# Mutating a minibinder against a halobacterial copper-binding protein

The target is a four-helix bundle copper-binding protein from Halobacteria: MYQPTQSGHQQVGGTQPRGLTFEDTLTRDMRVALHDFEEVATVCNWCAEECLGEMGMEECARLCQDVADLAILNVQFIARDSPFGIDLAETFAYAAEECERECAQHPHDHCQECAAVLRRAVDSTWAMLDAFESIPQGRSQVPSQQY

The starting design is a 94-residue minibinder: SSSEEEAEDERKVAYLRALYLARLAEAKEKKARGELTLDDLKAYVEELVREVKKTGVSAESAYKLRKKYIYQAGFLFRDLGANADFDEYKRRYV

Predicted structure:
């Protein structure tokens, strides 16, 4: 289950103002990650298809397919507030970094675009996950004694 | 008893998490200034391994922390042309 940033705003007994959208229920970091998951799903599926048309690109195609599948599942889990969403997002971040490393080695335009999209998605995924793990007290984020 | 051990482990994990988020932020700032070196990144990973051991978190927590923060440094290693060092840390600790 994603950390409750505000499932409570949809409490029984109250009505939401006109115009509430699904995105109004998410944190900013979740909205950014959600957008990136959707882009990964699109671009990495395209990259996988292009790779299948090229000799020697089987590993890139396989990783892009897997990562695109994980991104699609992230979208679904965010929409449903799945209790497994944190674990899935972590798995996605690891797989996406491996896929990015593979794509970045290849000069094809589809590989380079996929690598750029994946790098952005990895960063936004960790931003979302780290915000969930942060306690709303200033000392939970940065130990000051080292500095 | 088991609940107390979990609570203590969680506090240690929170301390380590805060430490390494700070180290990653510091590394990213150095990179933005063109001052990040491979020795800096290696020192951060070696500090992570040392502090995880010193703090005495559970083996499961130790693995999760090493994996999470070594991977989060991965792009910095790549940007410095040091994928081989990243692969070695991943092999050794993940």
């Amino acid at each position: 289950m994603y950390q409750p940033t505000q499932s409570g705003h949809q409490q029984v007994g109250g009505t939401q103002p006109r115009g509430l959208t699904f995105e109004d229920t998410l944190t900013r970091d979740m909205r950014v990650a959600l957008h990136d998951f959707e882009e990964v799903a699109t671009v990495c599926n395209w990259c996988a298809e292009e790779c299948l048309g090229e000799m020697g690109m089987e590993e890139c195609a396989r990783l892009c397919q897997d990562v695109a599948d994980l991104a699609i599942l992230n979208v679904q889990f965010i929409a449903r507030d799945s209790p497994f969403g944190i674990d899935l997002a972590e798995t996605f971040a690891y797989a996406a970094e491996e896929c990015e490393r593979e794509c970045a080695q290849h000069p094809h335009d589809h590989c380079q675009e996929c690598a750029a999209v994946l790098r952005r998605a990895v960063d936004s995924t960790w931003a979302m996950l780290d915000a969930f793990e942060s306690i709303p007290q200033g000392r939970s984020q940065v130990p000051s004694q080292q500095y | 008893s088991s609940s107390e051990e979990e609570a203590e482990d969680e506090r240690k994990v929170a301390y380590l998490r805060a430490l390494y988020l700070a180290r990653l932020a510091e590394a990213k700032e150095k990179k933005a200034r063109g001052e990040l070196t491979l020795d800096d990144l290696k020192a951060y990973v070696e500090e992570l391994v040392r502090e995880v051991k010193k703090t005495g978190v559970s083996a499961e927590s130790a693995y999760k922390l090493r994996k999470k923060y070594i991977y989060q440094a991965g792009f910095l290693f790549r940007d410095l042309g040091a994928n081989a060092d990243f692969d070695e840390y991943k092999r050794r600790y993940v």

The site is a helical, largely acidic surface. The target's Glu90, Glu97, Glu98, Glu100, Asp130 and Glu133 are interspersed with the basic Arg101 and Arg119 and the less polar Tyr94, Val122 and Trp126. The starting binder met it mainly through helix 3, with additional contacts from helices 1 and 4.

All structures and binding changes here are computational predictions, not experimental observations. Each trial mutated the template, meaning the best design up to that point.

## Trial 1: Leu21→Glu and Phe75→Lys

Leu21, on the binder's helix 1, rested against the target's Asp130, while Phe75, on helix 3, lay among the target's Glu97, Glu100, Arg119 and Val122. With both mutations in place, the binder was predicted to underperform the template by a wide margin.

No reliable binding arrangement emerged. Glu21 may have been repelled by Asp130, and Lys75 may have been a poor substitute for a broad ring, but their effects cannot be separated.

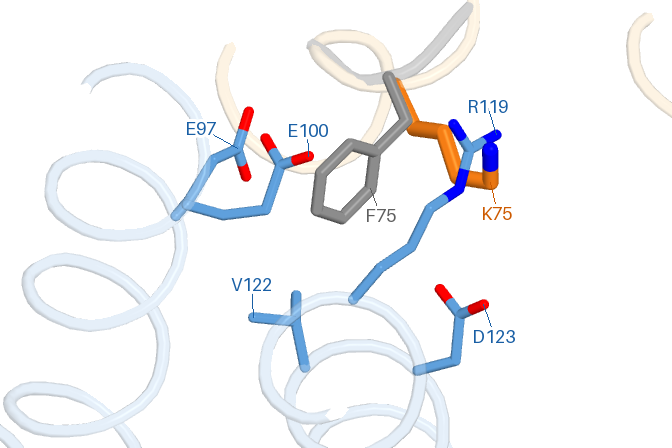
Phe75→Lys laid onto the earlier design's pose near Glu97, Glu100, Arg119 and Val122, with the old side chain gray, the new one orange and target residues blue. Each close-up shows one of several predicted models, with close polar atoms joined by dashes; the discussion ignores those that don't recur across predictions.

## Trial 2: Phe75→Asp

This time only Phe75 changed, in its patch between the target's Glu97, Glu100, Arg119 and Val122. For predicted binding, the mutation was detrimental.

Asp75 formed a salt bridge with Arg119 but sat near the negative Glu97 and Glu100 and missed Val122. The binder shifted, pulling its Leu21 off the target's Asp130. The new ion pair probably could not offset the repulsion and lost packing.

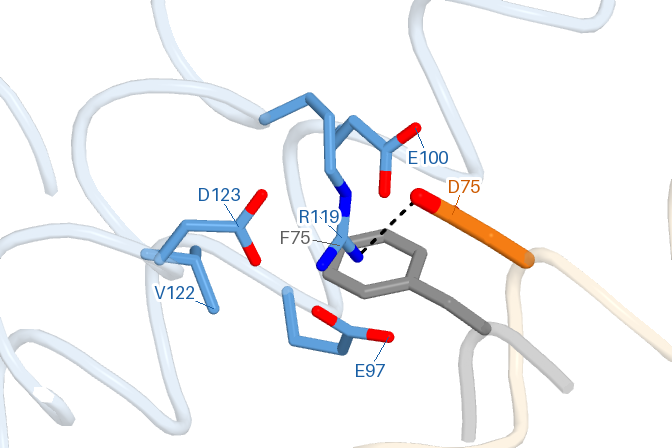
Phe75→Asp with the target's Glu97, Glu100, Arg119 and Val122.

## Trial 3: Asp79→Glu and Asp87→Glu

The binder's Asp79, on helix 3, formed a salt bridge with the target's Arg119, and its Asp87, on helix 4, grazed the target's Arg101. Together, the mutations gave a predicted affinity that was severely compromised.

The model found no convincing way to dock this variant. Both mutations kept the charge and added just one methylene, so reach may matter at either position, but the contacts do not explain so large a drop.

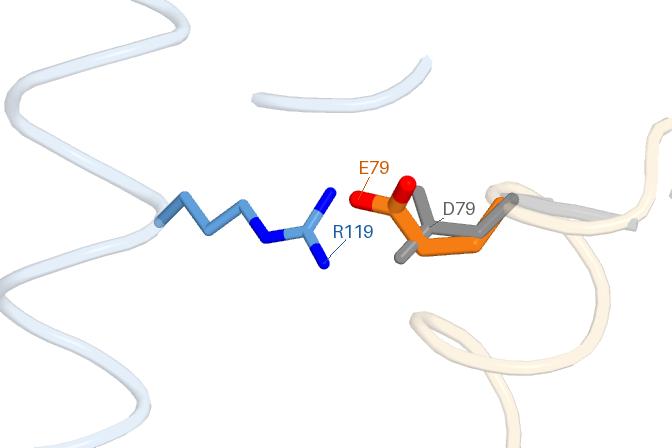
Asp79→Glu laid onto the earlier design's pose beside the target's Arg119.

## Trial 4: Arg78→Ser

Arg78, on the binder's helix 3, paired with the target's Glu100 while sitting near the similarly charged Arg119. With serine there, the binder fell behind the template in the predictions.

Ser78 only brushed Arg119, and the binder repositioned. Relieving the repulsion apparently did not compensate for giving up a salt bridge.

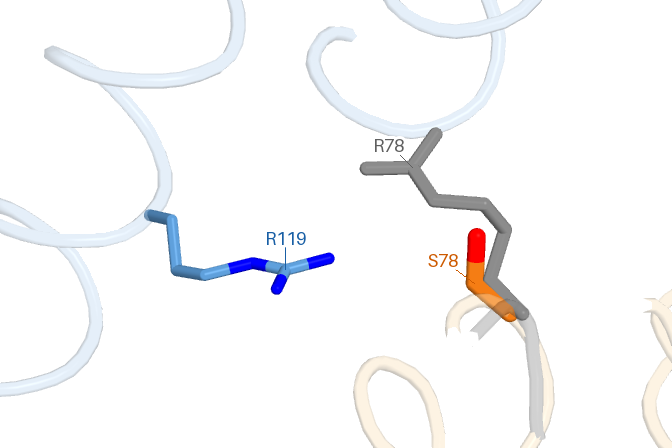
Arg78→Ser near the target's Arg119, with the old binder laid onto the new pose.

## Trial 5: Phe75→Met

Methionine replaced the binder's Phe75, whose ring touched the target's Glu97, Glu100, Arg119 and Val122. As far as modelled binding went, this was detrimental.

Met75 kept the other contacts but lost Glu97, and the binder moved. Since both aspartate and the greasy methionine fell short, the patch seems to favor the breadth and rigidity of the ring.

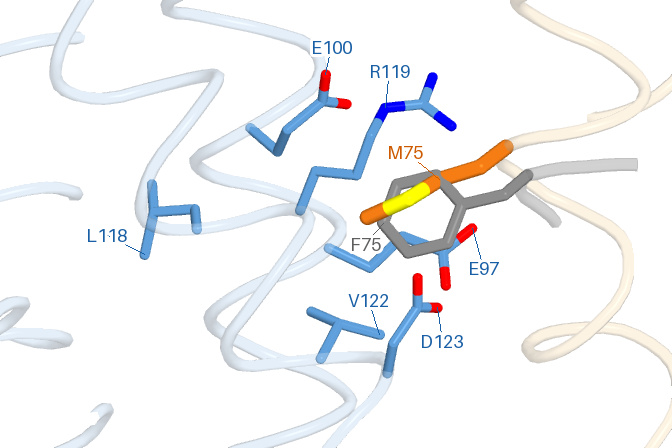
Phe75→Met with the target's Glu97, Glu100, Arg119 and Val122.

## Trial 6: Lys68→Arg

Lys68, on the binder's helix 3, lay against the target's Trp126 and made salt bridges to Asp130 and Glu133. Introducing arginine improved the predicted affinity, and this variant became the template.

Arg68 retained those interactions and added a backbone hydrogen bond with the target's Tyr94 as the binder settled differently. Arginine's flat guanidinium group can lie against an aromatic ring while donating hydrogen bonds in several directions, which likely suits a tryptophan ringed by acids.

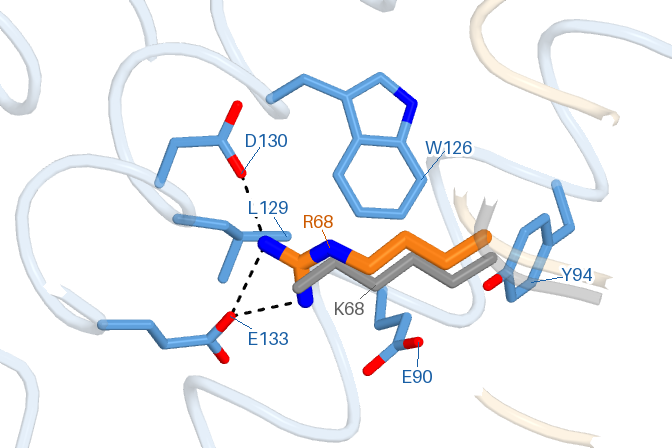
Lys68→Arg with the target's Tyr94, Trp126, Asp130 and Glu133.

## Trial 7: Arg78→Glu

The binder's Arg78, attracted to the target's Glu100 and close to Arg119, had its charge reversed. With Glu78 in place, the binder was predicted to outperform the template, and the mutation was carried forward.

The relationships swapped: Glu78 bridged to Arg119 and sat near the like charge of Glu100. Unlike serine, it preserved an ion pair. Arg119 may be the better partner, perhaps because the binder's Lys31 already puts positive charge nearby.

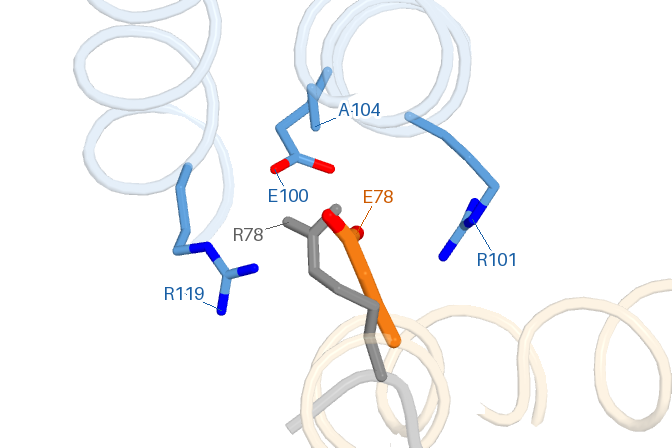
Arg78→Glu with the target's Glu100, Arg101, Ala104 and Arg119.

## Trial 8: Lys67→Leu and Gln72→Arg

On the binder's helix 3, Lys67 leaned on the target's Tyr94 and Gln72 on Trp126. For computed binding, the pair of mutations was beneficial, and both entered the template.

Leu67 stayed against Tyr94. Arg72 kept the Trp126 contact and bridged to Asp130, while the binder's Arg68 traded Asp130 for the target's Glu90. Engaging more of the acidic surface plausibly helped, although this trial alone could not divide the credit.

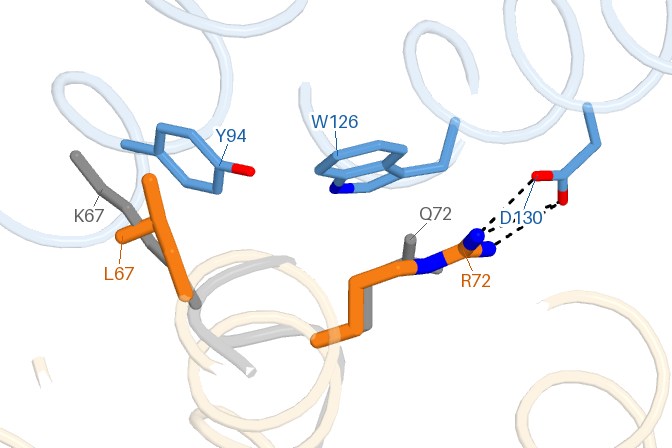
Gln72→Arg and Lys67→Leu with the target's Tyr94, Trp126 and Asp130.

## Trial 9: Lys64→Glu

Lys64, on the binder's helix 3, had no persistent contact with the target. Swapping in glutamate left the predicted affinity roughly conserved, and the template was unchanged.

Glu64 found no lasting partner either, which is probably why the charge reversal mattered so little.

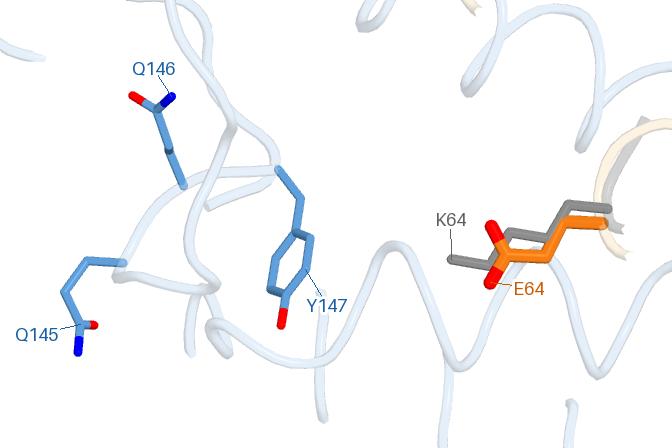
Lys64→Glu with the target's Gln145, Gln146 and Tyr147.

## Trial 10: Glu60→Gly

Glu60, earlier in the same binder helix, also lacked a stable target contact. With glycine there, the binder approximately matched the template in the predictions, and the mutation was not kept.

Gly60 stayed out of the interface. Glycine tends to destabilize helices, but no such cost was evident in this comparison.

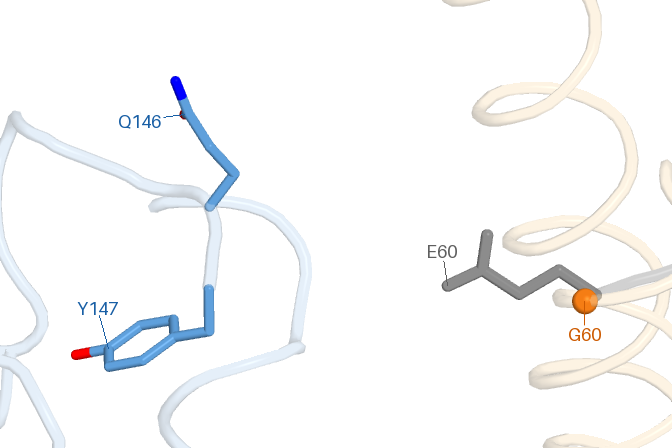
Glu60→Gly with the target's Gln146 and Tyr147.

## Trial 11: Phe86→Leu

Phe86, on the binder's helix 4, rested against the target's Arg101. In terms of predicted binding, leucine was about neutral, and the template kept phenylalanine.

Leu86 hardly reached Arg101, but the binder shifted and its Asp87 formed a salt bridge with that arginine. One interaction may have compensated for the other.

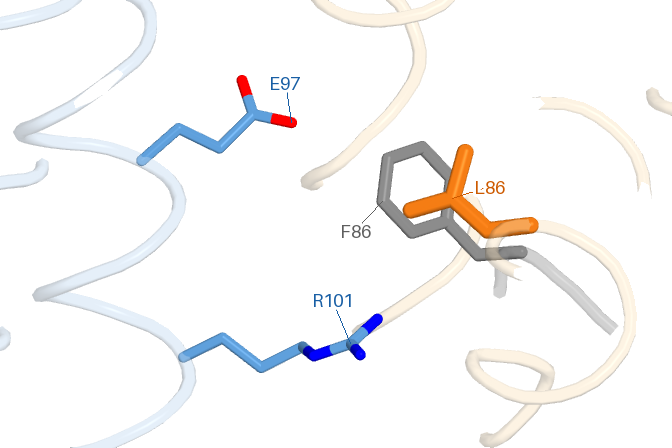
Phe86→Leu with the target's Glu97 and Arg101.

## Trial 12: Arg72→Gln

The binder's Arg72, which touched the target's Trp126 and bridged to Asp130, was reverted while Leu67 stayed. The predicted affinity was compromised.

Gln72 still touched Trp126, and the binder's Arg68 resumed its bridge to Asp130. This isolated a contribution from Arg72, most likely through its charge, which lets the two arginines share the surrounding acids.

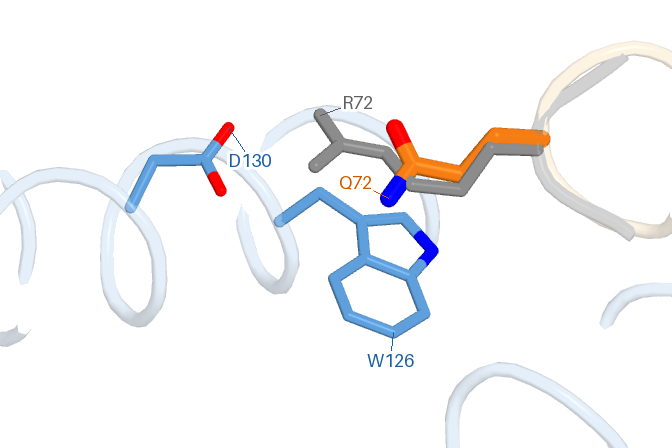
Arg72→Gln with the target's Trp126 and Asp130.

## Trial 13: Arg68→Tyr

The binder's Arg68 lay against the target's Trp126 and bridged to Glu90 and Glu133. With tyrosine in its place, the binder was predicted to trail far behind the template.

The complex could no longer be modelled with confidence. Lysine and arginine had both supported an interface here, so positive charge on a flexible side chain appears important. A bulky, neutral ring cannot form those salt bridges.

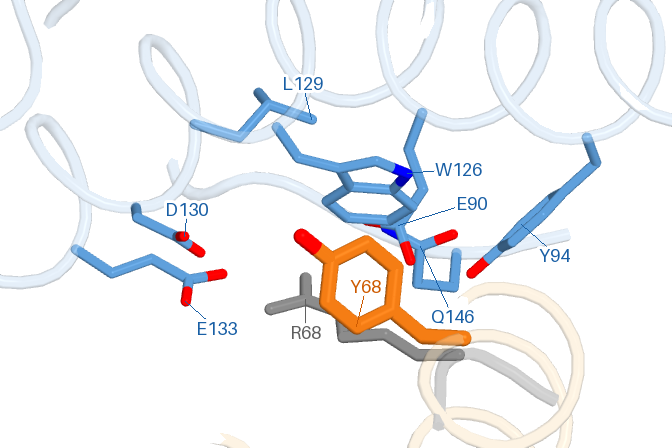
Arg68→Tyr laid onto the earlier design's pose near the target's Glu90, Trp126, Asp130 and Glu133.

## Trial 14: Leu67→Val

The binder's Leu67 sat against the target's Tyr94. For modelled binding, the smaller valine was essentially neutral, and leucine was retained.

Val67 also reached Tyr94, as lysine had. The position seems to need only some aliphatic surface facing the ring.

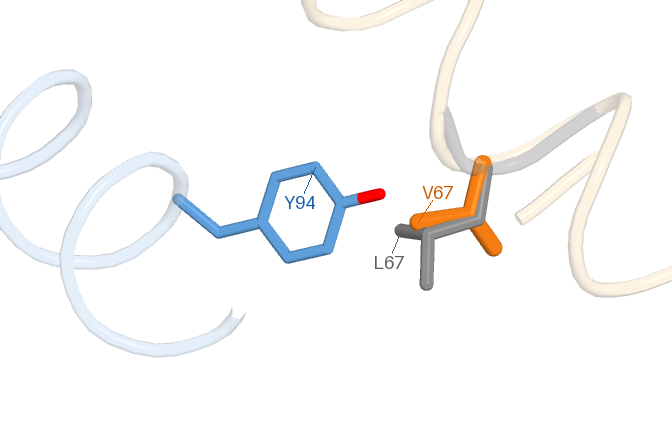
Leu67→Val with the target's Tyr94.

## Trial 15: Glu60→Thr

The binder's Glu60, still without a consistent target partner, became threonine. The computed affinity was more or less conserved, so the template stood.

Thr60 made no durable contact. Together with the glycine result, this suggests that the side chain here has little bearing on the interface.

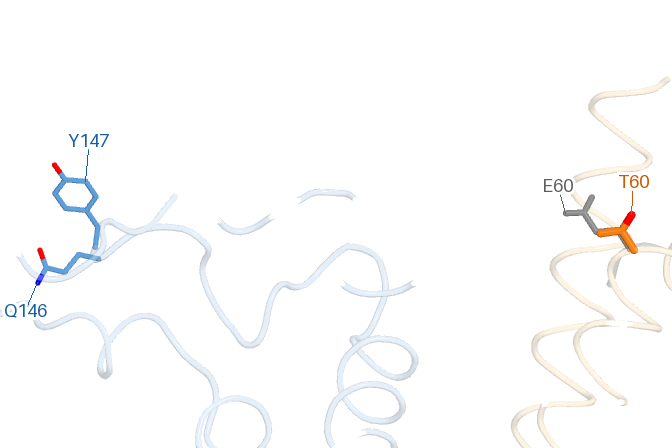
Glu60→Thr with the target's Gln146 and Tyr147.

## Trial 16: Lys64→Arg and Gly74→Arg

On the binder's helix 3, Lys64 had no regular partner and Gly74 just skimmed the target's Glu97 and Arg101. With both arginines in place, the binder was predicted to underperform the template.

Arg64 bridged to the target's Asp87 and Glu90. Arg74 pressed against Glu97 and the like-charged Arg101, which lost its contact with the binder's Phe86 and paired with the binder's own Asp87. Crowding and repulsion around Arg101 may have outweighed the new bridges, though neither mutation was tested alone.

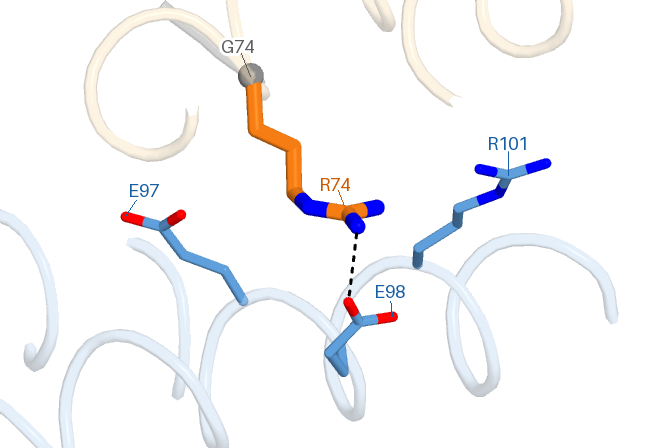
Gly74→Arg with the target's Glu97, Glu98 and Arg101.

## Trial 17: Tyr71→Trp and Glu78→Leu

The binder's Tyr71, on helix 3, nestled against the target's Tyr94, Glu97 and Glu98 and hydrogen-bonded to Glu98. Its Glu78 bridged to Arg119. For predicted binding, the two mutations were strongly detrimental.

The binder shifted, leaving Trp71 touching only Glu97 and Leu78 scarcely reaching Arg119. Losing the hydrogen bond, the packing and the salt bridge could each have contributed.

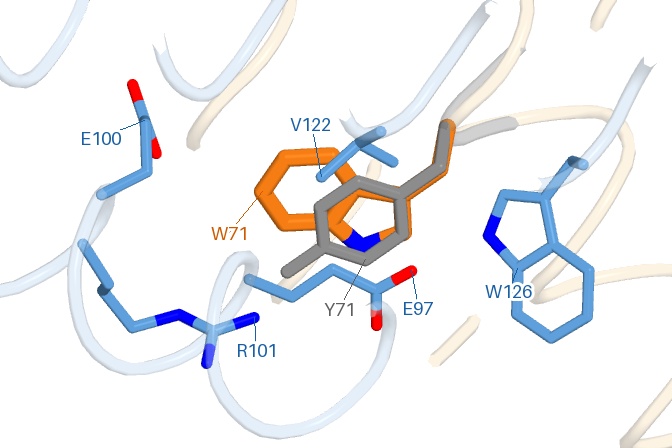
Tyr71→Trp near the target's Glu97, Glu100, Arg101, Val122 and Trp126, with the old binder laid onto the new pose.

## The resulting design

The best design overall came from trial 8 and carried Lys67→Leu, Lys68→Arg, Gln72→Arg and Arg78→Glu. It was predicted to bind far better than the starting design, with a confidently modelled interface.

Its sequence: SSSEEEAEDERKVAYLRALYLARLAEAKEKKARGELTLDDLKAYVEELVREVKKTGVSAESAYKLRLRYIYRAGFLFEDLGANADFDEYKRRYV

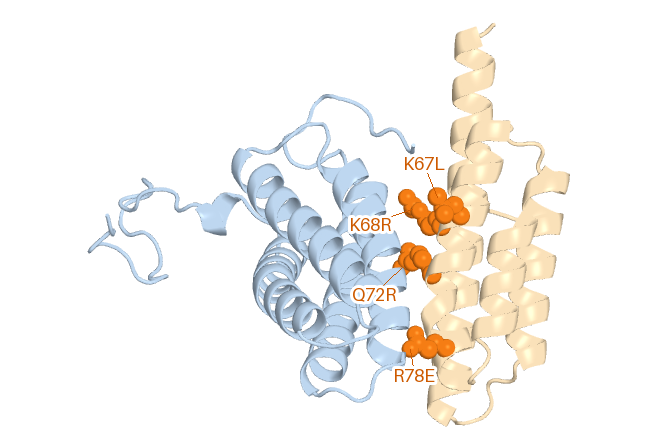
The whole final complex, with the target pale blue, the binder pale orange and the side chains that differ from the start as orange spheres.

## What this target wants from a binder

The predictions favor a binder whose helix 3 matches the target's charges locally. Arginines at binder positions 68 and 72 lie against Trp126 and share Glu90, Asp130 and Glu133. Farther along, the preference reverses, and the binder's Glu78 and Asp79 pair with the target's Arg119.

Between these groups, the predictions favor phenylalanine at binder position 75, covering Val122 and its charged neighbors. Tyr71 is worth retaining for its packing and its hydrogen bond to the target's Glu98, though it was never changed alone. There is more freedom at binder positions 67 and 86, where smaller aliphatic residues served about equally well, and at 60 and 64, which normally sat outside the interface.

The modelled results argue against neutral replacements for the arginines at 68 and 72, losing the ring at 75, or leaving 78 without a salt bridge. On the weaker evidence of paired mutations, they also discourage an acid at binder position 21, arginine at 74, and lengthening the aspartates at 79 and 87 together.